User: My target is the addiction module toxin RelE, the toxin of a bacterial toxin-antitoxin pair.

Its sequence is: MTFNIDFDERAFKEWKNLDKTIRDQFKKKLRKLQHNPYTGATRLHGDLAGCFKIKLRASGFRLIYKVIDEEIVIWGIAVGKRERSNVYNIASERMR

My starting nanobody is: QVQLVESGGGLVQPGGSLRLSCAASGFLFEFVNMNWVRQPPGKGLEWVSGIDFYRGKTTYADSVEGRFTIIRDNDKKMVYLQMTSLKTEDTAVYYCARYPGWGSLKGIKHEGQGTQVTVSS

Modelled complex:
């Protein structure tokens, strides 16, 4: 089963603003997740309980997502850096 | 904003052909399954065809198999429906739609205005 990958509209604007190199690194990780979005996934807690993250270690970028099983979708909530863009707070605001 | 813009509909005679187009924007098109659905006059939606993003596998409703061909172009972010041997039963508003690509209306999202196909003598 291959999950569709889609984004909150605001998250897609953040995605488009990434450098191509950063987008390509995320795409590589997303291609692995689409076959099994739970295996090896990093769960989040607190206000983002039920959400997950992909992190790019060298660049400090994060993609915060949830899995919508009934629609077979990996849903991108926010994309950005932990410190400068405060991606976790941005994702928390979108989940309220 | 997700946008799906359908075009190419019209009035045709039975046995005729049309090619529908769907221009997509506002989402990561190359990672999303795409479908055509239709709404005949006075009826609910019915699924017509799907094409997956991973291997490009195509699927069709029994009523259109052998007559319709779904095509996607990831570079142009377009989906097409080539229709041939049209029947009066094909009269409907046609929508392109995202998700899930399993030959079912479950979870299908259509966002565009649709394009009218009318098959009549």
């Amino acid at each position: 089963m291959t999950f569709n990958i889609d984004f909150d509209e605001r998250a897609f604007k953040e995605w488009k603003n990434l450098d191509k190199t950063i987008r390509d690194q995320f795409k590589k990780k997303l291609r692995k997740l689409q076959h099994n979005p739970y295996t090896g996934a990093t769960r989040l807690h607190g206000d983002l309980a039920g959400c997950f993250k992909i992190k790019l270690r060298a660049s400090g970028f994060r993609l915060i997502y949830k899995v919508i099983d009934e629609e077979i979708v990996i849903w991108g909530i926010a994309v950005g850096k932990r410190e400068r863009s405060n991606v976790y707070n941005i994702a928390s605001e979108r989940m309220r | 904003q997700v946008q799906l813009v359908e075009s190419g509909g019209g009035l045709v005679q039975p046995g005729g052909s049309l090619r529908l187009s769907c221009a997509a924007s506002g989402f990561l098109f190359e990672f999303v399954n795409m479908n055509w659905v239709r709404q005949p006059p006075g009826k609910g939606l019915e699924w017509v065809s799907g094409i997956d993003f991973y291997r490009g596998k195509t699927t069709y409703a029994d009523s259109v198999e052998g007559r319709f061909t779904i095509i996607r172009d990831n570079d142009k972010k377009m989906v097409y429906l080539q229709m041939t041997s049209l029947k009066t039963e094909d009269t409907a508003v046609y929508y392109c739609a995202r998700y899930p690509g399993w030959g079912s209306l479950k979870g299908i999202k259509h966002e565009g205005q649709g394009t009218q196909v009318t098959v009549s003598s």

Where does the binder sit?

Advisor: It lies along the target's strand from Asn4 to Phe7, reaching helical residues such as Trp15, Lys27 and Arg31. Numbering is sequential along each chain, not an antibody scheme. All structures and binding effects here are computed predictions, not measurements.

User: Is binding preserved in the R98L+Y99F mutant?

Advisor: No, predicted binding is reduced. The binder's Arg98 forms a salt bridge with target Asp6, while its Tyr99 hydrogen-bonds to Asp6 and rests against Asn4 and Val73. Leu98 makes no lasting contact and Phe99 only grazes Asp6, so that carboxylate loses two polar partners. The starting design remains the template, the best design so far, on which each mutant is built.

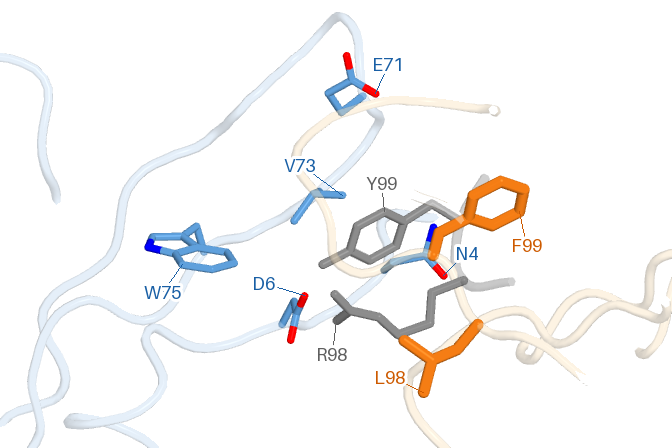
R98L+Y99F, with old side chains gray, new ones orange, and target residues including Asn4, Asp6 and Val73 blue. In every panel, a dashed line is a polar contact in that particular model; some don't hold up in repeat predictions, and the text doesn't count them.

User: L28H+Y54S: good idea or bad idea for binding?

Advisor: Bad idea; predicted binding drops sharply. The binder's Leu28 nestles against target Phe7 and Trp15, and its Tyr54 against target Thr2 and His35. The mutant cannot be placed reliably. A polar histidine may suit the aromatic patch poorly, but serine's shorter reach could also contribute.

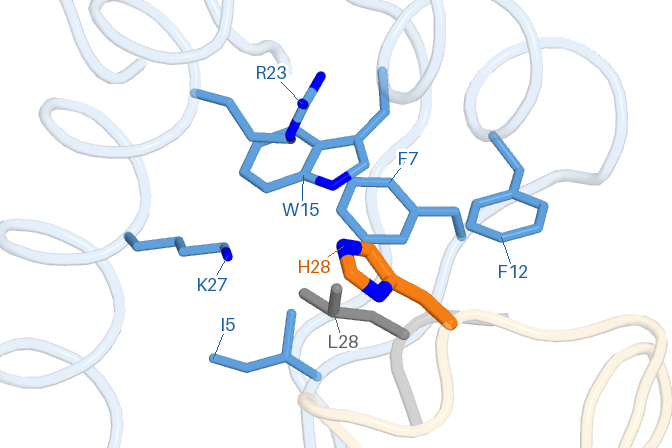
L28H near target Phe7, Phe12 and Trp15.

User: Is binding worse or better with F53A?

Advisor: Better, by prediction. The binder's Phe53 lies against target Thr2, Phe3, Asn4 and Gln34. Alanine gives that up, but its backbone hydrogen-bonds to target Arg31. The binder's Glu30 gains contacts with target Lys27 and Arg31, and its Phe31 reaches target Leu30. Removing the ring seems to let the binder settle against the helix. F53A joins the template.

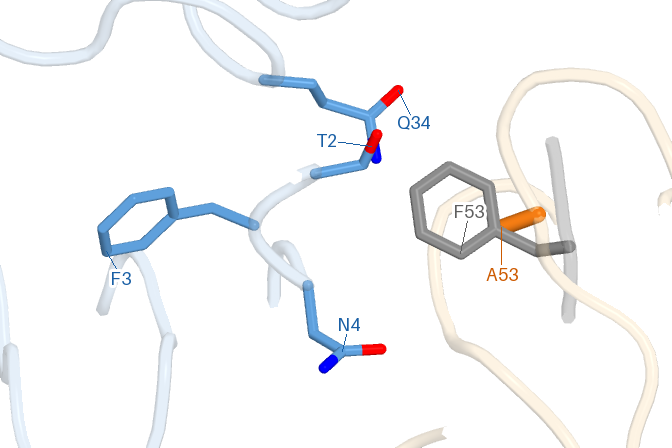
F53A beside target Thr2, Phe3, Asn4 and Gln34.

User: Would F31S+Y99F count as affinity-maturing?

Advisor: No, it severely erodes predicted affinity, and no dependable pose emerges. The binder's Phe31 pairs its backbone with target Ile5 and sets its ring among Ile5, Lys27, Leu30, Arg31 and Gln34. Serine would leave that pocket largely empty, while Y99F removes the hydroxyl that bonds to target Asp6.

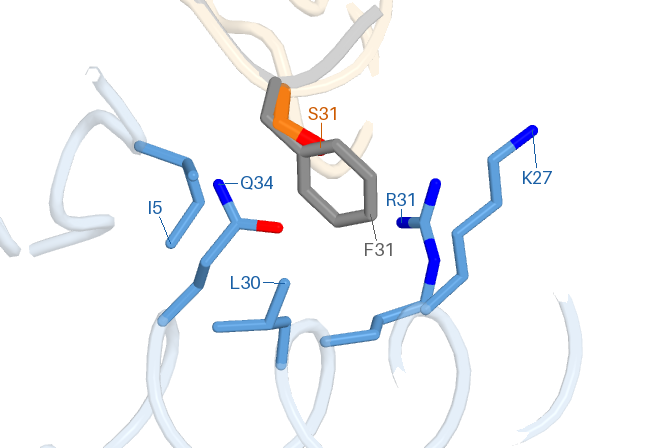
F31S among target Ile5, Lys27, Leu30, Arg31 and Gln34.

User: Does F27N weaken the interaction?

Advisor: Yes, the modelled interaction weakens. The binder's Phe27 only brushes target Asp6 and Phe12, whereas asparagine hydrogen-bonds to the first and leans on the second. However, the binder's Gln1 loses its backbone bond to target Glu9, and its Tyr99 stops packing against Asp6. Those losses may outweigh the gains.

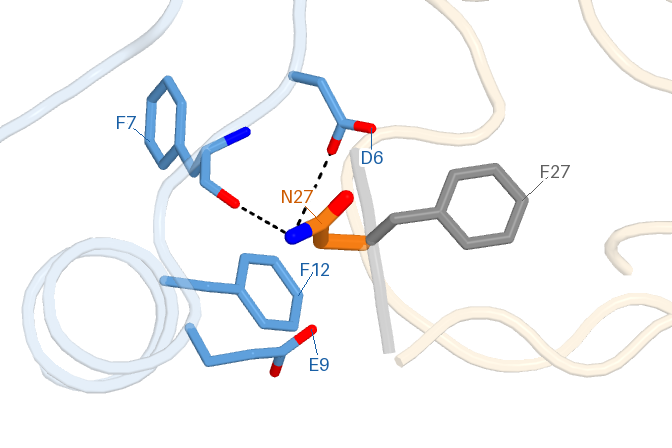
F27N near target Asp6, Glu9 and Phe12.

User: Does binding hold up with F31Y+Y99H?

Advisor: No, it is predicted to fall. The binder's Tyr31 keeps the pocket contacts and adds a hydrogen bond to the backbone of target Lys27. But its His99 merely skims target Asn4, giving up tyrosine's hold on Asp6 and Val73, and its Glu30 loses a salt bridge to target Arg31. Either mutation could be responsible.

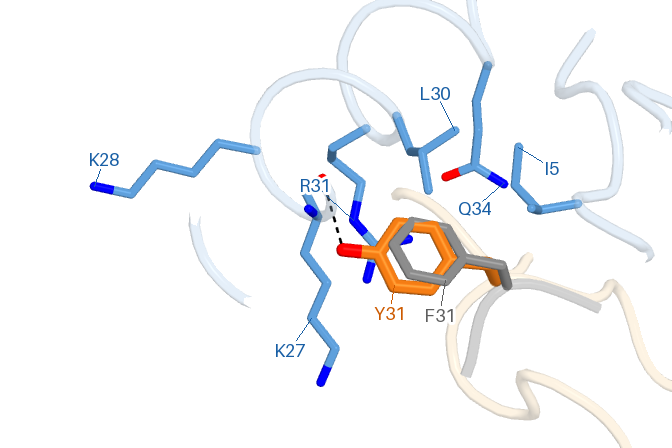
F31Y with target Ile5, Lys27, Leu30 and Gln34.

User: Is G26M a good or bad idea?

Advisor: Neither, really; predicted binding holds steady. The binder's Gly26 hardly meets target Phe12, and methionine only glances off Phe12 and Lys16, suggesting a rim position with little to grip. The bond from binder Gln1 to target Glu9 disappears without evident cost. The template keeps glycine.

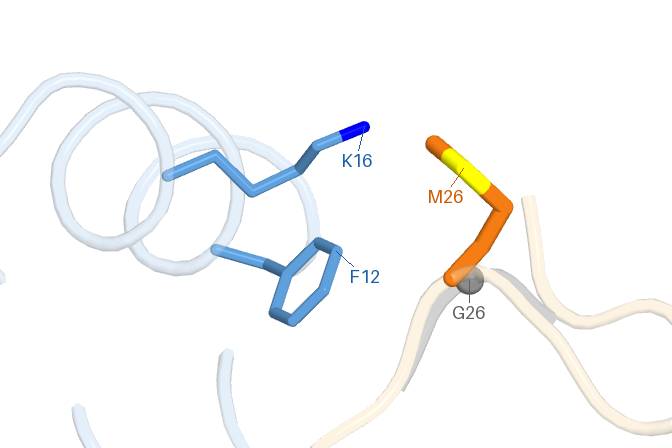
G26M near target Phe12 and Lys16.

User: Is binding worse or better with L28G+E30R?

Advisor: Far worse in the prediction, with no trustworthy pose. The template's Leu28 covers target Ile5, Phe7, Phe12 and Trp15, and its Glu30 pairs with target Lys27 and Arg31. Glycine removes the hydrophobic side chain, and arginine would put a positive charge beside two others. Both plausibly hurt.

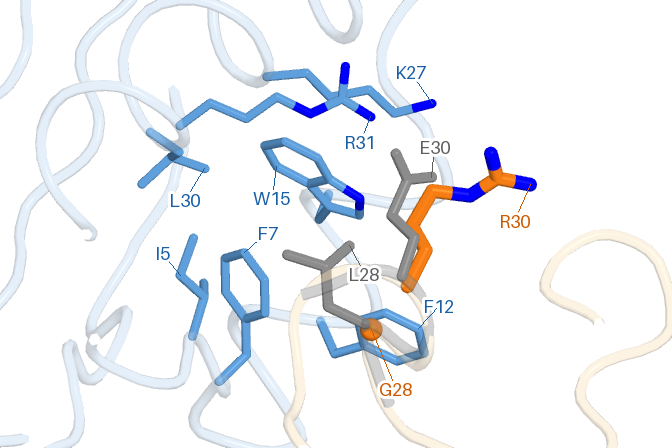
L28G+E30R with target Phe7, Trp15, Lys27 and Arg31.

User: Would F31W mature affinity?

Advisor: No, computed affinity erodes steeply. The binder's Trp31 retains phenylalanine's backbone pairing with target Ile5 and the same pocket neighbours. Yet binder Glu30 loses its packing and salt bridge with target Lys27, and its backbone bond to Arg31. The larger ring apparently fits at its neighbour's expense.

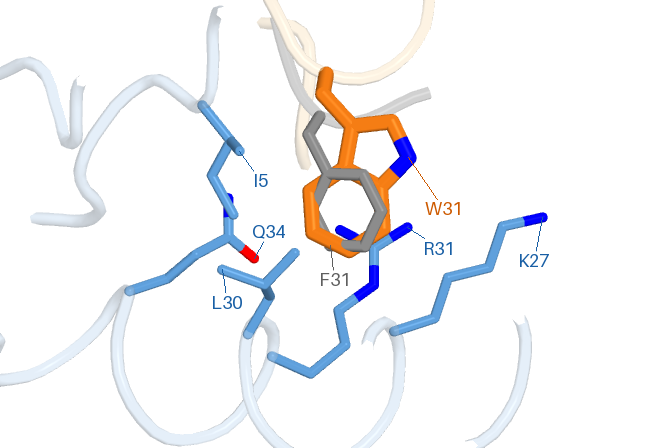
F31W among target Ile5, Lys27, Leu30, Arg31 and Gln34.

User: Does Y99L+P100L weaken the interaction?

Advisor: Yes, it is expected to. The binder's Leu99 offers only a backbone bond to target Asn4, replacing tyrosine's contacts with Asn4, Asp6 and Val73. Its Leu100 reaches target Glu71, where proline only grazed Asn4. That and new hydrogen bonds to target Thr2 and Asn4 seem insufficient compensation.

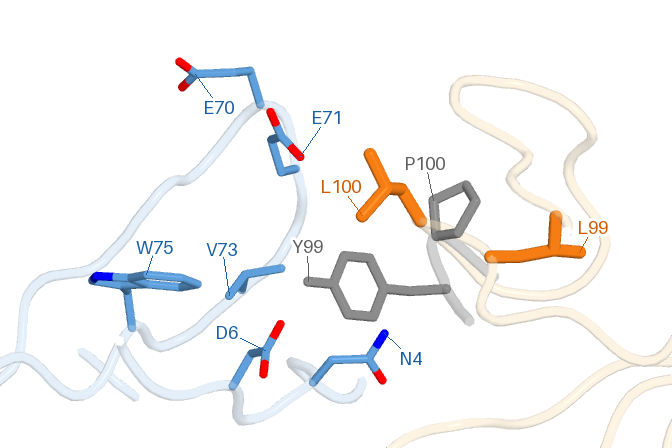
Y99L+P100L near target Asn4, Asp6, Glu71 and Val73.

User: Is binding preserved in the A53F+W102P mutant?

Advisor: No, predicted binding is reduced. The binder's Pro102 meets target Ile68 and Trp75, whereas Trp102 had no stable partner. But restoring Phe53 trades the backbone bond to target Arg31 for the old ring contacts, and binder Glu30 loses what it gained with F53A. This fits the idea that bulk at binder position 53 interferes.

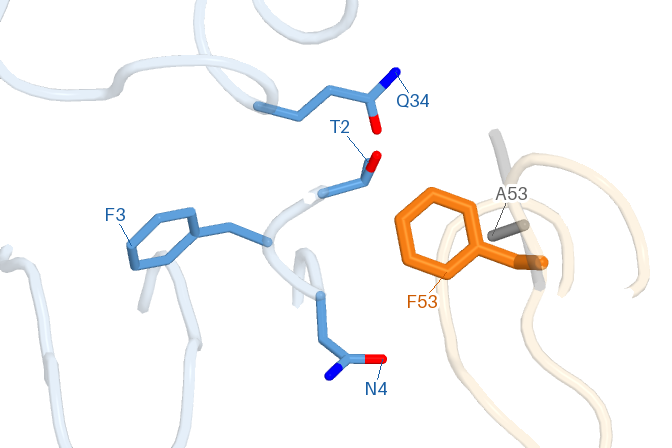
A53F beside target Thr2, Phe3, Asn4 and Gln34.

User: F27S+N33T: good idea or bad?

Advisor: Bad idea; modelled binding drops a long way. The binder's Ser27 swaps phenylalanine's faint contacts for a hydrogen bond to target Trp15, and its Thr33 replaces asparagine's packing against target Asn4 with another hydrogen bond. But the pose shifts, and binder Gln1, Glu30 and Tyr99 lose hydrogen bonds to target Glu9, Arg31 and Asp6, respectively. The new bonds apparently come with a poorer overall fit.

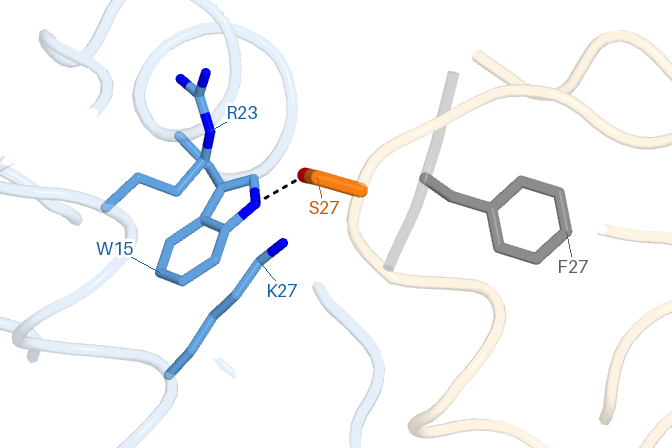
F27S near target Trp15, Arg23 and Lys27, with the old binder laid onto the new pose.

User: Is binding worse or better with F27R+Y99F?

Advisor: Worse, as predicted. Unlike the loosely engaged Phe27, the binder's Arg27 forms salt bridges with target Asp6 and Glu9 and bonds to the backbone of Phe7. Meanwhile its Phe99 loses tyrosine's hold on target Asp6 and Val73. Losing Tyr99 is a recurring suspect, although these two mutations are not separated.

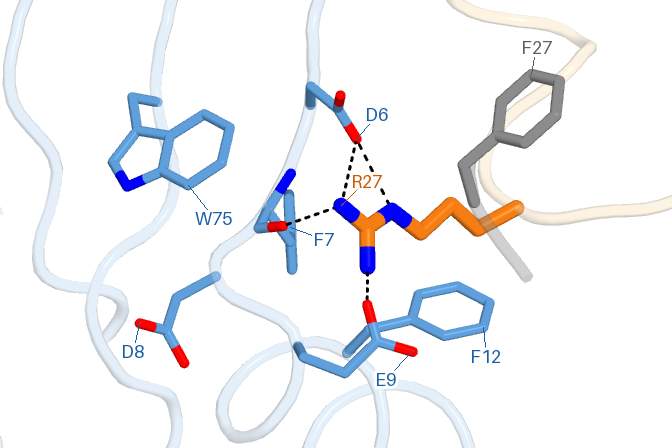
F27R with target Asp6, Phe7, Glu9 and Phe12.

User: Would F31W+V32Y be considered affinity-maturing?

Advisor: No, predicted affinity falls greatly, and the binder has no convincing placement. Replacing its pocket-filling Phe31 with tryptophan is already costly alone. Its Val32 sits lightly over target Asn4, Ile5 and Asp6, where tyrosine might add crowding and evidently brings no rescue.

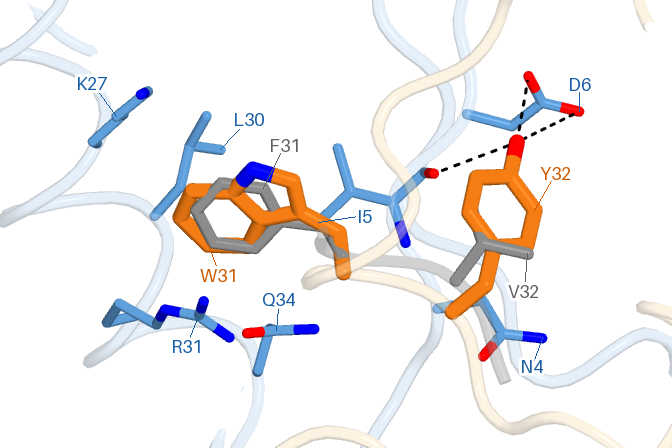
F31W+V32Y with target Asn4, Ile5, Asp6, Lys27 and Arg31.

User: Does N33L+Y54D weaken the interaction?

Advisor: No, the computed interaction is essentially unaffected. The binder's Leu33 keeps the backbone bond to target Asn4 but loses asparagine's packing there. Its Asp54 exchanges tyrosine's contact with target Thr2 for a salt bridge to Arg31 and a hydrogen bond to His35. Gains and losses may cancel, and the template is unchanged.

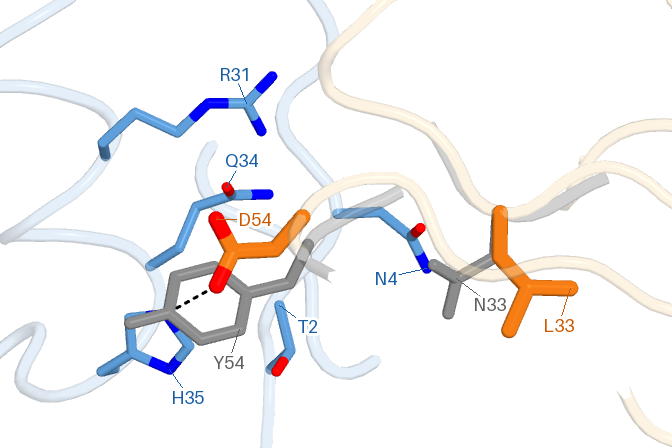
N33L+Y54D near target Thr2, Asn4, Arg31 and His35.

User: Is binding preserved with L28Y+V32Q?

Advisor: No, it is predicted to be much reduced. Tyrosine may be too long or polar for the hydrophobic patch under binder Leu28, and glutamine may fit poorly where binder Val32 skims the target strand. Without a reliable pose, contacts cannot settle the cause.

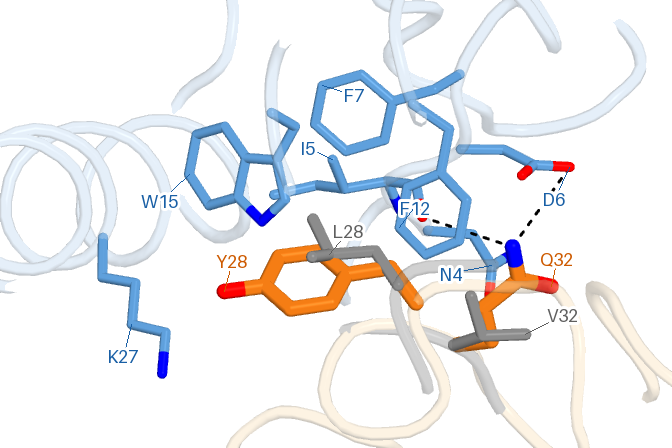
L28Y+V32Q with target Ile5, Asp6, Phe7, Phe12 and Trp15.

User: V32I+A53S: good idea or bad for binding?

Advisor: Good idea; predicted affinity rises. The binder's Ile32 rests against target Asp6, which valine scarcely reached. Its Ser53 keeps alanine's backbone bond to target Arg31 and adds a hydrogen bond to Gln34, and its Asn33 gains one to the backbone of target Thr2. These small extensions seem to refine the fit, though neither can be credited alone. Both join the template.

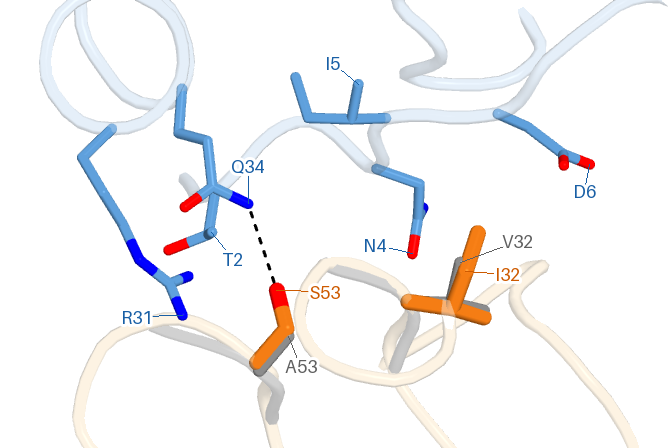
V32I+A53S with target Thr2, Asp6, Arg31 and Gln34.

User: Is binding worse or better with F31N?

Advisor: Much worse in the prediction, which yields no credible pose. A small polar amide presumably cannot replace the binder's Phe31 ring against target Ile5, Leu30 and the long side chains around them. This single mutation shows how much the design depends on that ring.

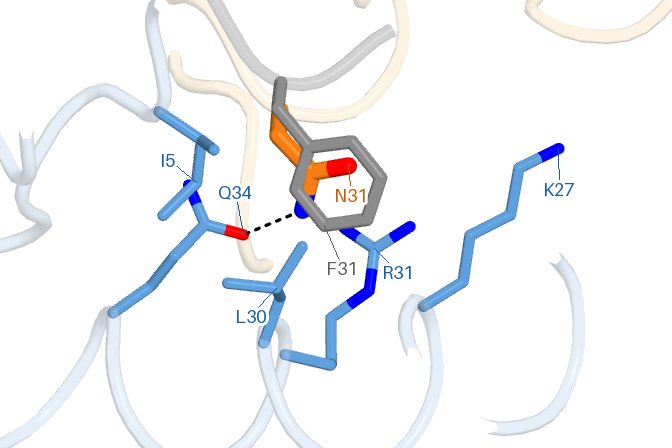
F31N among target Ile5, Lys27, Leu30, Arg31 and Gln34.

User: Would L28F+E30D mature affinity?

Advisor: No, expected affinity stays flat. In this template Leu28 contacts target Phe7 and Trp15, and phenylalanine adds Ile5, Phe12 and Leu30. The binder's shorter Asp30 keeps the salt bridge to target Lys27 but loses the one to Arg31. Broader packing may offset poorer charge pairing. Neither mutation is kept.

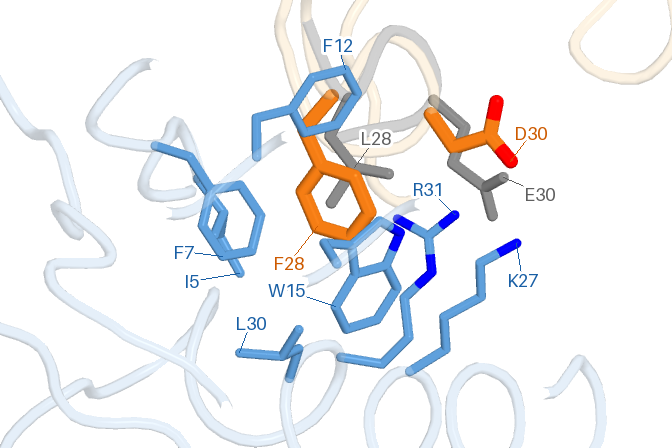
L28F+E30D with target Phe7, Phe12, Trp15, Lys27 and Arg31.

User: Which design is best overall?

Advisor: The one carrying V32I+F53S relative to the start. Its predicted binding is far better, with moderate confidence in the modelled interface.

Its sequence is: QVQLVESGGGLVQPGGSLRLSCAASGFLFEFINMNWVRQPPGKGLEWVSGIDSYRGKTTYADSVEGRFTIIRDNDKKMVYLQMTSLKTEDTAVYYCARYPGWGSLKGIKHEGQGTQVTVSS

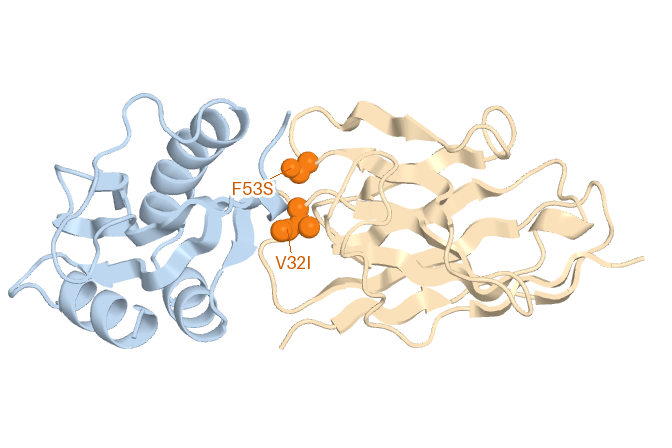
The final complex, with the target pale blue, the binder pale orange, and the side chains changed by V32I+F53S as orange spheres.

User: What does this target want from a binder?

Advisor: The predictions favor phenylalanine at binder position 31, paired by its backbone with target Ile5 and filling the pocket between strand and helix. Beside it they favor a hydrophobic residue at 28, leucine or perhaps phenylalanine, against target Phe7 and Trp15, and an acidic residue at 30 facing target Lys27 and Arg31. They also favor keeping binder Arg98 and Tyr99 as polar partners for target Asp6. The evidence for 28, 30, 98 and 99 comes only from paired mutations.

Binder position 53 does best small, with serine there and isoleucine at 32 the best combination tried. The predictions argue against a bulky ring at 53, tryptophan or small polar residues at 31, and probably a positive charge at 30. New polar contacts, like those from binder position 27, bring no predicted gain in mutants that also lose established ones.